# Designing a minibinder for a bacterial acyltransferase

The target is 1-acyl-sn-glycerol-3-phosphate acyltransferase from Actinomycetaceae; the sequence used may be one domain of it.

Target: MGLRKVLAQTVMHLSRWTFAPEFPLPDRCLVIGAPHTSNWDGFYMVMAMWAVERPVSFLVKKNLTDVPVIGSFVKAIGGIPVDREHPGHLVEHIISLAESKEHFVLVITPKGTRSLRPYWKSGFYRIAMEADLPIIPGFIDGAKRRYGWGEPMRLTGNRRNDMDKIRDFYSGLVGIRPENTSVPRLRHEDPED

Starting binder: DEFEEFKEFFRFILKAFKRIVKVMKEERAKNGGNGDDVKELAVVLFFLIAMPLIFFADSKGSNSSNDEEQAELAREFVRELFREFEKVVKENQ

Folding the sequences together gives this model.
């Protein structure tokens, strides 16, 4: 028995939250975590991936990966350093990683912050399109204390239509801090934006 | 409230780690040990130490008086995790 799975199962047992995946994960996918309103959101998503024994990649601040010993370990468990000053380089790096691996599960919180924001960052969209990864809508349902993910989605390249499907999935879901829940929206969803 | 979130998190995770060590010891008693389970426990240990930095690193509000209490709680948390891990290592020798 994998101890990472045991940790995840223990978290499920000890927490007041219900793990409720709706669909099996593909071998290669990009899991979006939303609504992102609490420090607990990322933790629960990693626990969800460990519960199903999937290797997981996730974004961490670059300065954490620069800490001796701890930084190397964070990278070894799936941490990908983020340089917030050069976001285009990050997307290209992730695409390269995804293309080099048979099994690749990346968890991203597209809002990028726990506070209320009018727009999601579009990096996840570019990564999914260019790396040919299905999107898995991971959810945190603060009202019902449930977490999991829904059915895989393939992005079509039509940002408006793709985001309409994403908005439909997250309709009615609120984060752990409901006042900070945002509607999924990209800044440039239409061709002339 | 963020300080209370840290306190709940540390207590919860320490409890979970102790349970993981217990499960590992029970599996060793039934099936014998191997080096892979100790390595995996080390991965879990370091994830739990790094996790506050990964998921809870954020700018604090104006409540700076809690920073020293948070640091002391974090140090105590790390000490307890290493104590449990050390027991496993000693039993594996």

Nothing here was tested at the bench: the structures, and every effect on binding, are a model's predictions.

## Helix 2 beside Leu3 and Arg4

Q: The starting binder is the first template. On its helix 2, Val44 packs against target Leu3 and Arg4, while Leu48 lightly touches target Leu7. What happens with V44T/L48N?

A: Predicted affinity falls, so the template stays as it is. Both mutations swap a greasy side chain for a polar one near target leucines, which probably weakens the hydrophobic contact. The model can't place the variant reliably, so its new contacts remain unknown.

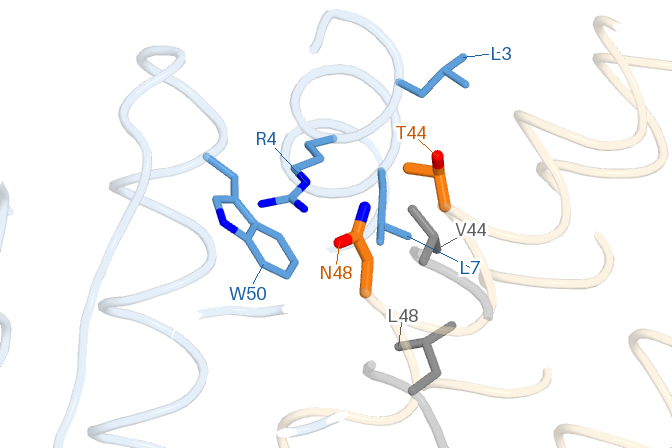
V44T and L48N near target Leu3, Arg4, Leu7 and Trp50, with the old side chains gray, the new ones orange and the target's residues blue. These views use one predicted model apiece and draw its polar contacts as dashes; the text counts only contacts that most of the models share.

Q: Further along helix 2, Ala50 sits lightly against target Val74, and Asp58 forms a salt bridge with target Arg114. What does A50R/D58E do?

A: The pair is predicted to stabilize the complex, and both mutations enter the template. Glu58 keeps the salt bridge, packs on Arg114 and adds a hydrogen bond to target Thr113. Its extra length, with the same charge, may help. Arg50 only skims target Phe58, Val60, Leu64 and Ile77. Elsewhere, the binder's Phe47 gains target Phe43, but Val44 loses Leu3. The two mutations can't be credited separately.

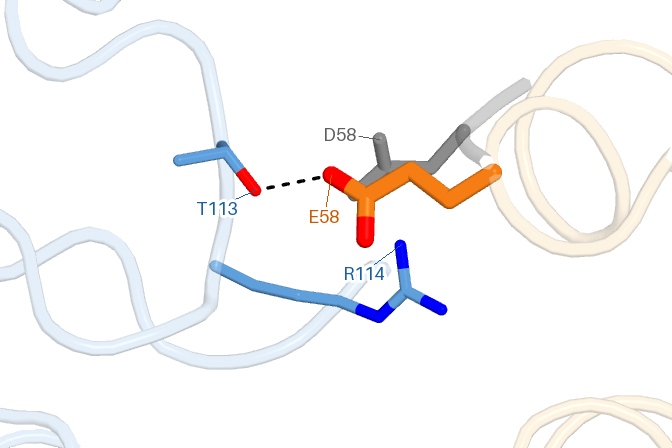
D58E beside target Thr113 and Arg114, with the old binder laid onto the new pose.

Q: Next comes a wider change, D1E/E8L/L41D/R50M. In the template, Asp1 lightly touches target Arg177, Glu8 does the same to target Trp40, Leu41 packs on target Leu3, and Arg50 skims its greasy neighbors. Does the set help?

A: Computed binding drops sharply, and none of the four is kept. A likely contributor is L41D, which puts a negative charge where a greasy side chain met Leu3. D1E at least preserves charge. With four mutations and no dependable pose, the blame can't be divided.

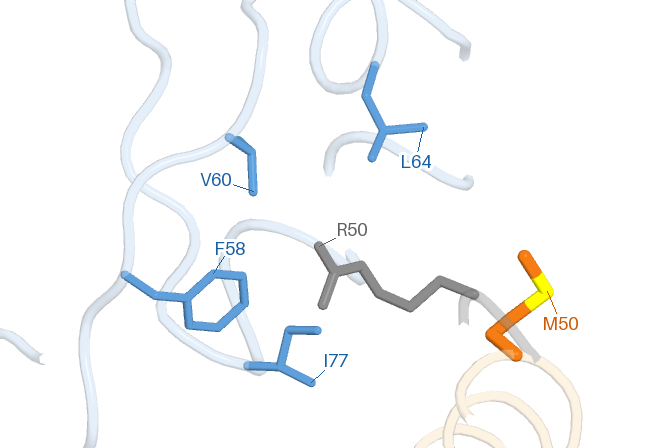
R50M near target Phe58, Val60, Leu64 and Ile77, with the variant laid onto the template's pose.

Q: Glu40 on helix 2 packs on target Leu3 and Arg4 and forms a salt bridge with Arg4. Ile54, lower on the same helix, lightly touches target Asn39. How does E40L/I54Q fare?

A: It falls far behind in the prediction, and the template is unchanged. Leucine has no charge to pair with Arg4, so losing that salt bridge is a plausible cause. The part played by I54Q is unclear, as the variant's interface isn't resolved with confidence.

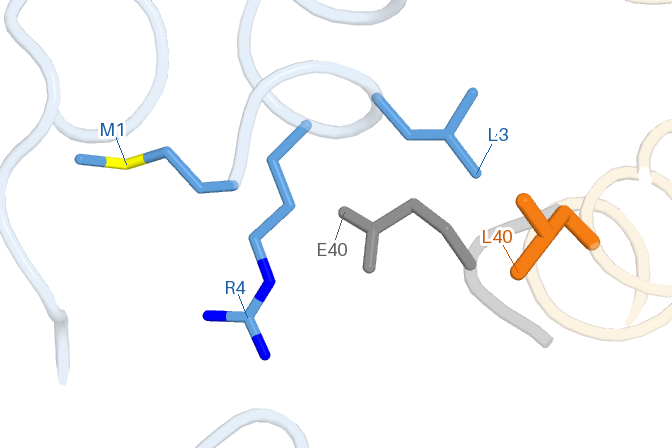
E40L near target Met1, Leu3 and Arg4.

## The aromatic side chains and the Arg114 end

Q: Phe46 packs on target Ile70, Phe73, Val74 and Ile77, while Phe55 packs on target Asn39. Both lie on helix 2. What if they become polar, as in F46Q/F55K?

A: The double mutation is predicted to destabilize the complex strongly, and it is dropped. F55K removes an aromatic ring and adds a positive charge, which may suit this spot poorly. Whether F46Q does harm of its own can't be told from this round.

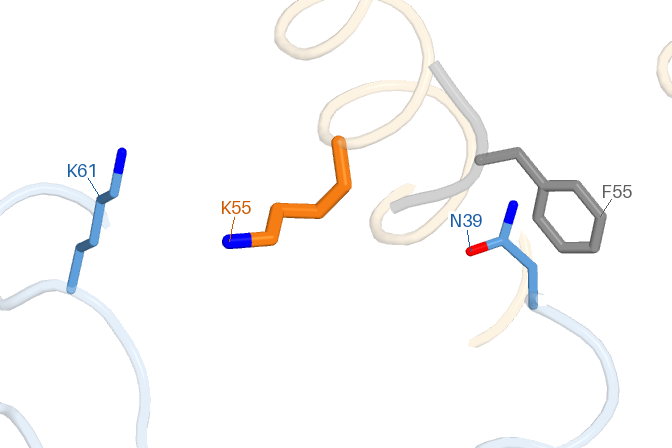
F55K near target Asn39 and Lys61, with the variant laid onto the template's pose.

Q: The next round changes both helices: F9R/R19M/F46M/F47W. On helix 1, Phe9 packs on target Trp40 and Phe43, and Arg19 on target Thr10. On helix 2, Phe46 keeps the contacts just described, and Phe47 packs on target Phe43, Val46, Met47 and Trp50. What is the result?

A: Predicted affinity falls steeply, and all four are discarded. F9R replaces an aromatic ring with a charged chain beside two target aromatics, a reasonable suspect. The model offers no trustworthy arrangement for the variant, so the other three can't be cleared or convicted.

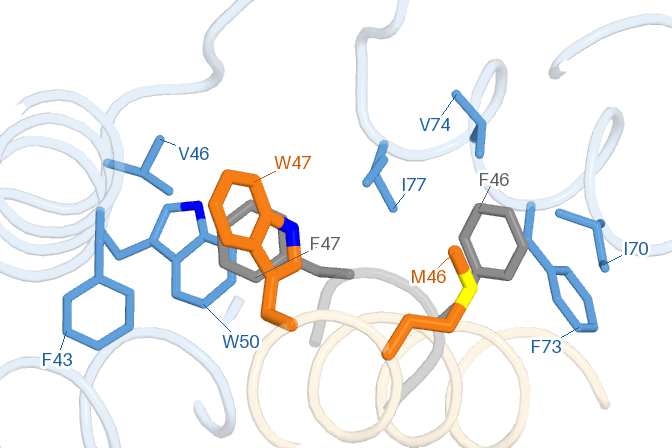
F47W and F46M near target Phe43, Val46, Trp50, Ile70, Phe73, Val74 and Ile77.

Q: R19K/E58M pairs a charge-preserving mutation on helix 1 with a charge-removing one on helix 2. Arg19 packs on target Thr10; Glu58 holds target Arg114 and Thr113. Does the pair improve the template?

A: No, it comes out far behind in the prediction, and the template stands. Methionine can't form Glu58's salt bridge with Arg114, which probably matters. R19K keeps the positive charge, but its own effect isn't isolated.

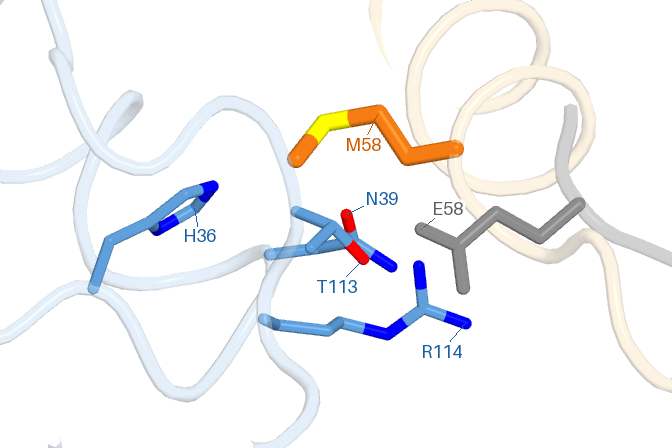
E58M near target His36, Asn39, Thr113 and Arg114, with the variant laid onto the template's pose.

Q: F46Q returns, now with R50L, which sets a greasy side chain near target Phe58, Val60, Leu64 and Ile77. Does this pairing work?

A: Computed binding goes down, though less drastically than in the last few rounds, and neither mutation is kept. The contacts don't explain it: leucine looks chemically at home among those neighbors, and no reliable pose shows what it does there.

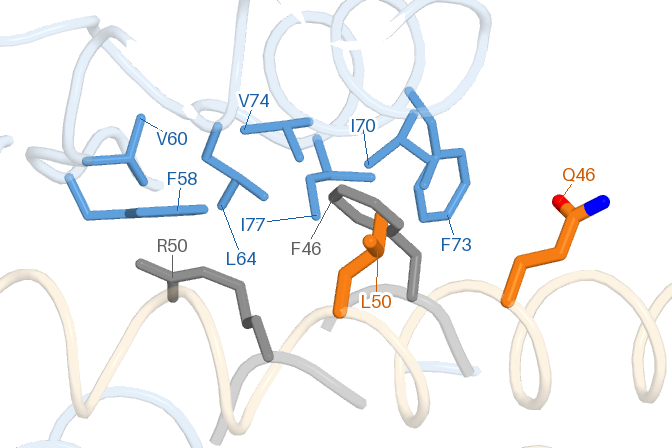
F46Q and R50L near target Phe58, Val60, Leu64, Ile70, Phe73, Val74 and Ile77.

## Both helices around Thr10, Asn39 and Trp40

Q: Ala16 on helix 1 lightly touches target Leu7, Thr10 and Leu14. Val44 on helix 2 now packs only on target Arg4. What does A16Y/V44A do?

A: It is predicted to destabilize the complex badly, so the template remains. Tyrosine is much larger than alanine and may crowd helix 1, while V44A leaves less side chain to pack. Either could be responsible, and the variant's pose is too uncertain to decide.

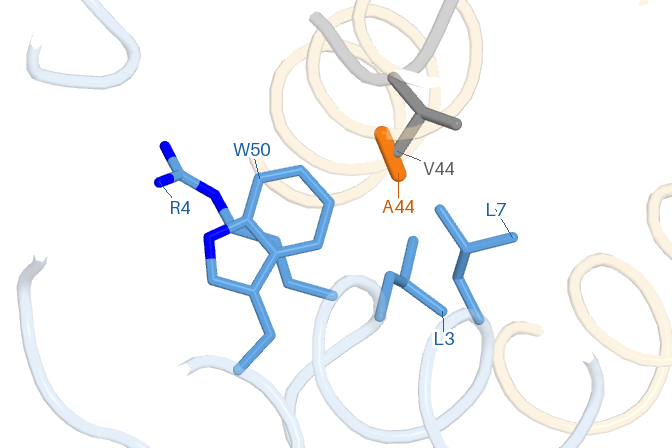
V44A near target Leu3, Arg4, Leu7 and Trp50.

Q: F9Y/R19Y puts two tyrosines on helix 1, one facing target Trp40 and Phe43, the other near target Thr10. What changes?

A: Almost nothing in predicted affinity, and the template keeps Phe9 and Arg19. Tyr9 retains both aromatic contacts, probably because it keeps the ring. Tyr19 trades Thr10 for target Val6. Elsewhere, the binder's Leu48 gains target Leu7 and Met51 gains target Asn39, but Glu5 loses its hydrogen bonds to Asn39 and Phe55 loses its packing there.

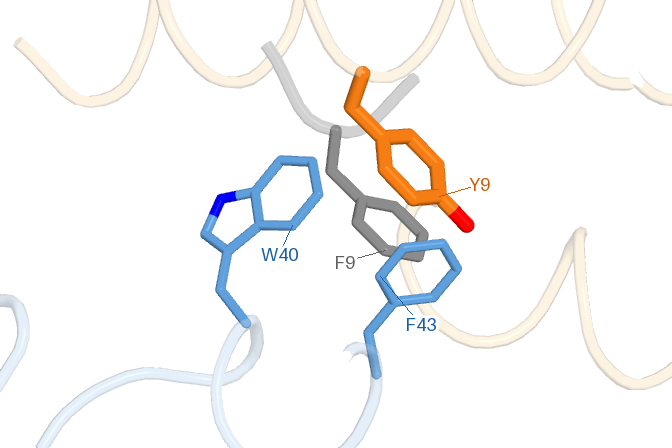
F9Y near target Trp40 and Phe43.

Q: At the lower part of helix 2, I54A/F55Y trims one side chain and adds a hydroxyl to the other. Both start out near target Asn39. How does it compare?

A: It is predicted to bind about as well as the template, so it isn't adopted. Ala54 packs on Asn39 and hydrogen-bonds to it through its backbone, and Tyr55 moves its packing to target Trp40. Against that, the binder's Glu5 loses hydrogen bonds to target Ser38 and to Asn39's backbone. Keeping an aromatic ring at 55 may be why little is lost.

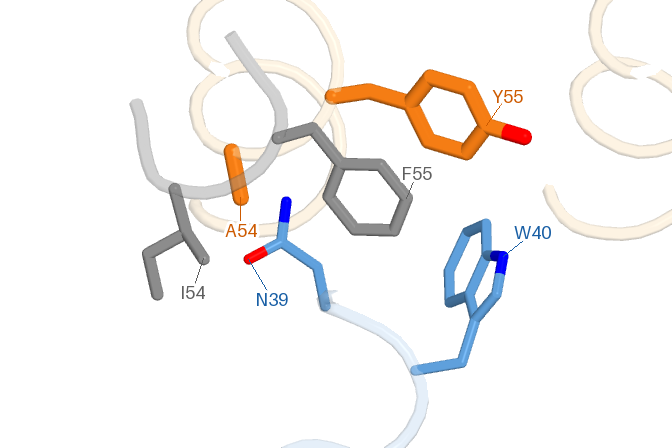
F55Y and I54A near target Asn39 and Trp40.

Q: The same two positions now take longer or more polar side chains, I54R/F55Q. Does that serve as well?

A: Predicted affinity falls heavily, and the template holds. F55Q removes the ring, which may be costly. I54R adds bulk and charge at the same time, though, and the modelled complex is too unsure to separate them.

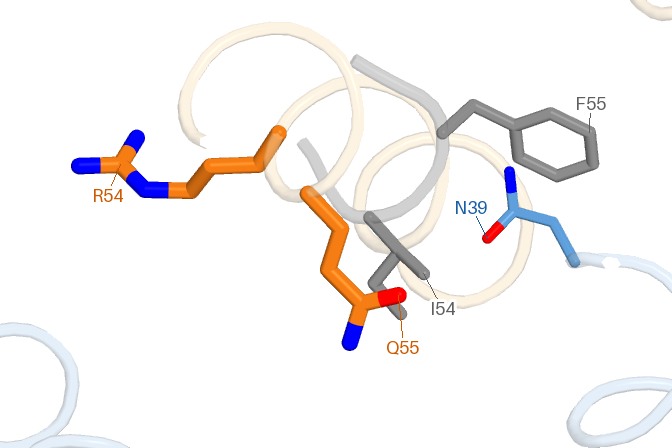
F55Q and I54R near target Asn39, with the variant laid onto the template's pose.

## From Met1 across to Trp50

Q: Phe12 on helix 1 packs on target Val11, Leu14, Ser15 and Trp40, and Phe47 on helix 2 covers target Phe43, Val46, Met47 and Trp50. What does F12M/F47R do?

A: The complex is predicted to be much weaker, and both phenylalanines stay. F47R sets a positive charge against a largely greasy patch, a likely problem. F12M, which gives up a ring, may add to it.

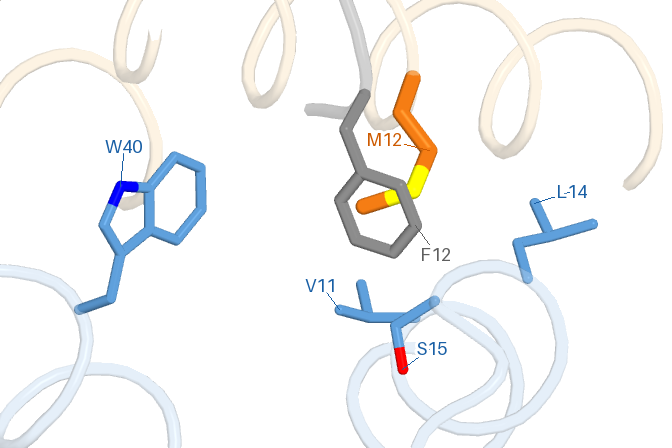
F12M near target Val11, Leu14, Ser15 and Trp40.

Q: Glu27, near the end of helix 1, packs on target Met1, and Val44 packs on target Arg4. What comes of E27R/V44I?

A: The pair comes out ahead in the prediction, and both mutations join the template. Arg27's side chain hydrogen-bonds to Met1's backbone. Ile44 packs on target Leu3 as well as Arg4, perhaps thanks to its slightly larger greasy side chain. Elsewhere, the binder's Glu2 switches its salt bridge from target Arg114 to Arg177, while Glu5 loses hydrogen bonds to target Ser38 and Asn39's backbone. The gain belongs to the pair.

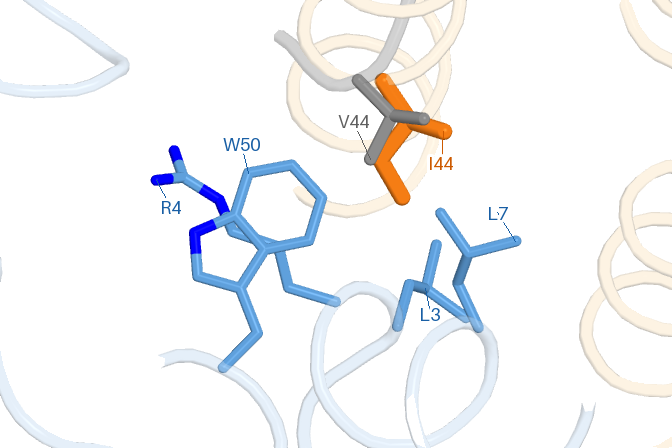
V44I near target Leu3, Arg4, Leu7 and Trp50.

Q: F6W/F47L enlarges one aromatic and removes another. Phe6 on helix 1 packs on target Trp40; Phe47 keeps its patch around target Phe43 and Trp50. Is either shape preferred?

A: Together they send computed binding sharply down, and the template is unchanged. Leu47 is still greasy but smaller and without a ring, so it probably fills the patch less well. F6W could also contribute.

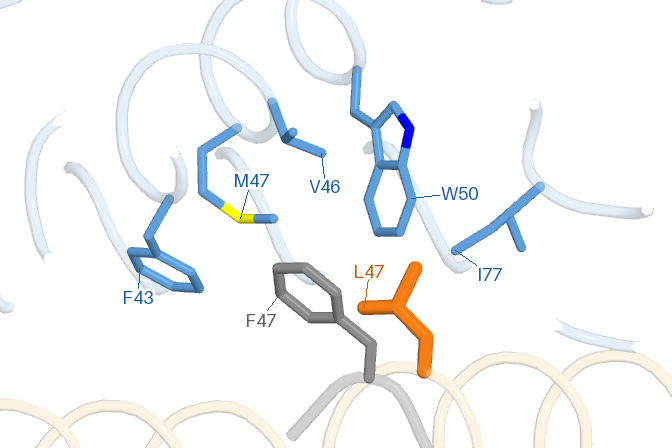
F47L near target Phe43, Val46, Met47, Trp50 and Ile77.

Q: I20V/E40D/F46Q/A57E spans both helices. Ile20 packs on target Val6 and Leu7, Glu40 forms a salt bridge with target Arg4, Phe46 packs on target Phe73, and Ala57 has no steady target contact. What does the set do?

A: It is predicted to stabilize the complex by a large margin, and all four enter the template. Asp40 keeps the salt bridge, and its side chain adds a hydrogen bond to target Leu3's backbone. Val20 gains Leu3, as do the binder's Val23 and Asp37. Gln46 still packs on Phe73, while Glu57 makes no steady contact, so its role is unexplained. More contact around Leu3 may underlie the gain, but no single mutation can claim it.

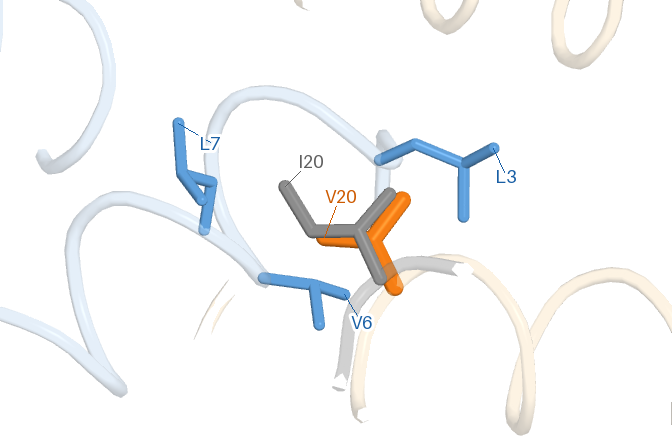
I20V near target Leu3, Val6 and Leu7.

## The best design and what the target wants

The last template is the overall best, predicted to bind far better than the starting binder. It carries I20V, E27R, E40D, V44I, F46Q, A50R, A57E and D58E.

Final binder: DEFEEFKEFFRFILKAFKRVVKVMKERRAKNGGNGDDVKDLAVILQFLIRMPLIFFEESKGSNSSNDEEQAELAREFVRELFREFEKVVKENQ

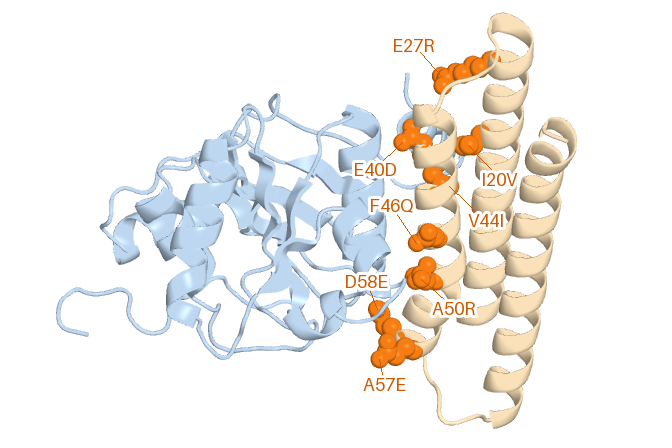
The whole final complex, with the target pale blue, the binder pale orange and the side chains that differ from the start as orange spheres.

The predictions favor a greasy, aromatic center with charges at its edges. Binder position 47 wants phenylalanine against target Phe43, Val46, Met47 and Trp50; tryptophan, arginine and leucine all appear only in losing rounds, though always with other mutations. Positions 9 and 55 seem to want an aromatic ring near target Trp40, since tyrosine is tolerated at both, while the charged or polar replacements tried there lose in company.

At the edges, acids suit positions 40 and 58, facing target Arg4 and Arg114; the uncharged swaps tried there sit in heavily losing rounds. Arginine at 27 can reach target Met1's backbone. Position 44 favors a branched, greasy isoleucine beside target Leu3 over threonine or alanine.

Some positions stay open. Glutamine at 46 appears in two losing rounds and in the best design, so its value seems to depend on its partners. What to avoid is clearer: charge against the Phe43 and Trp50 patch, and the loss of an acid that pairs with a target arginine.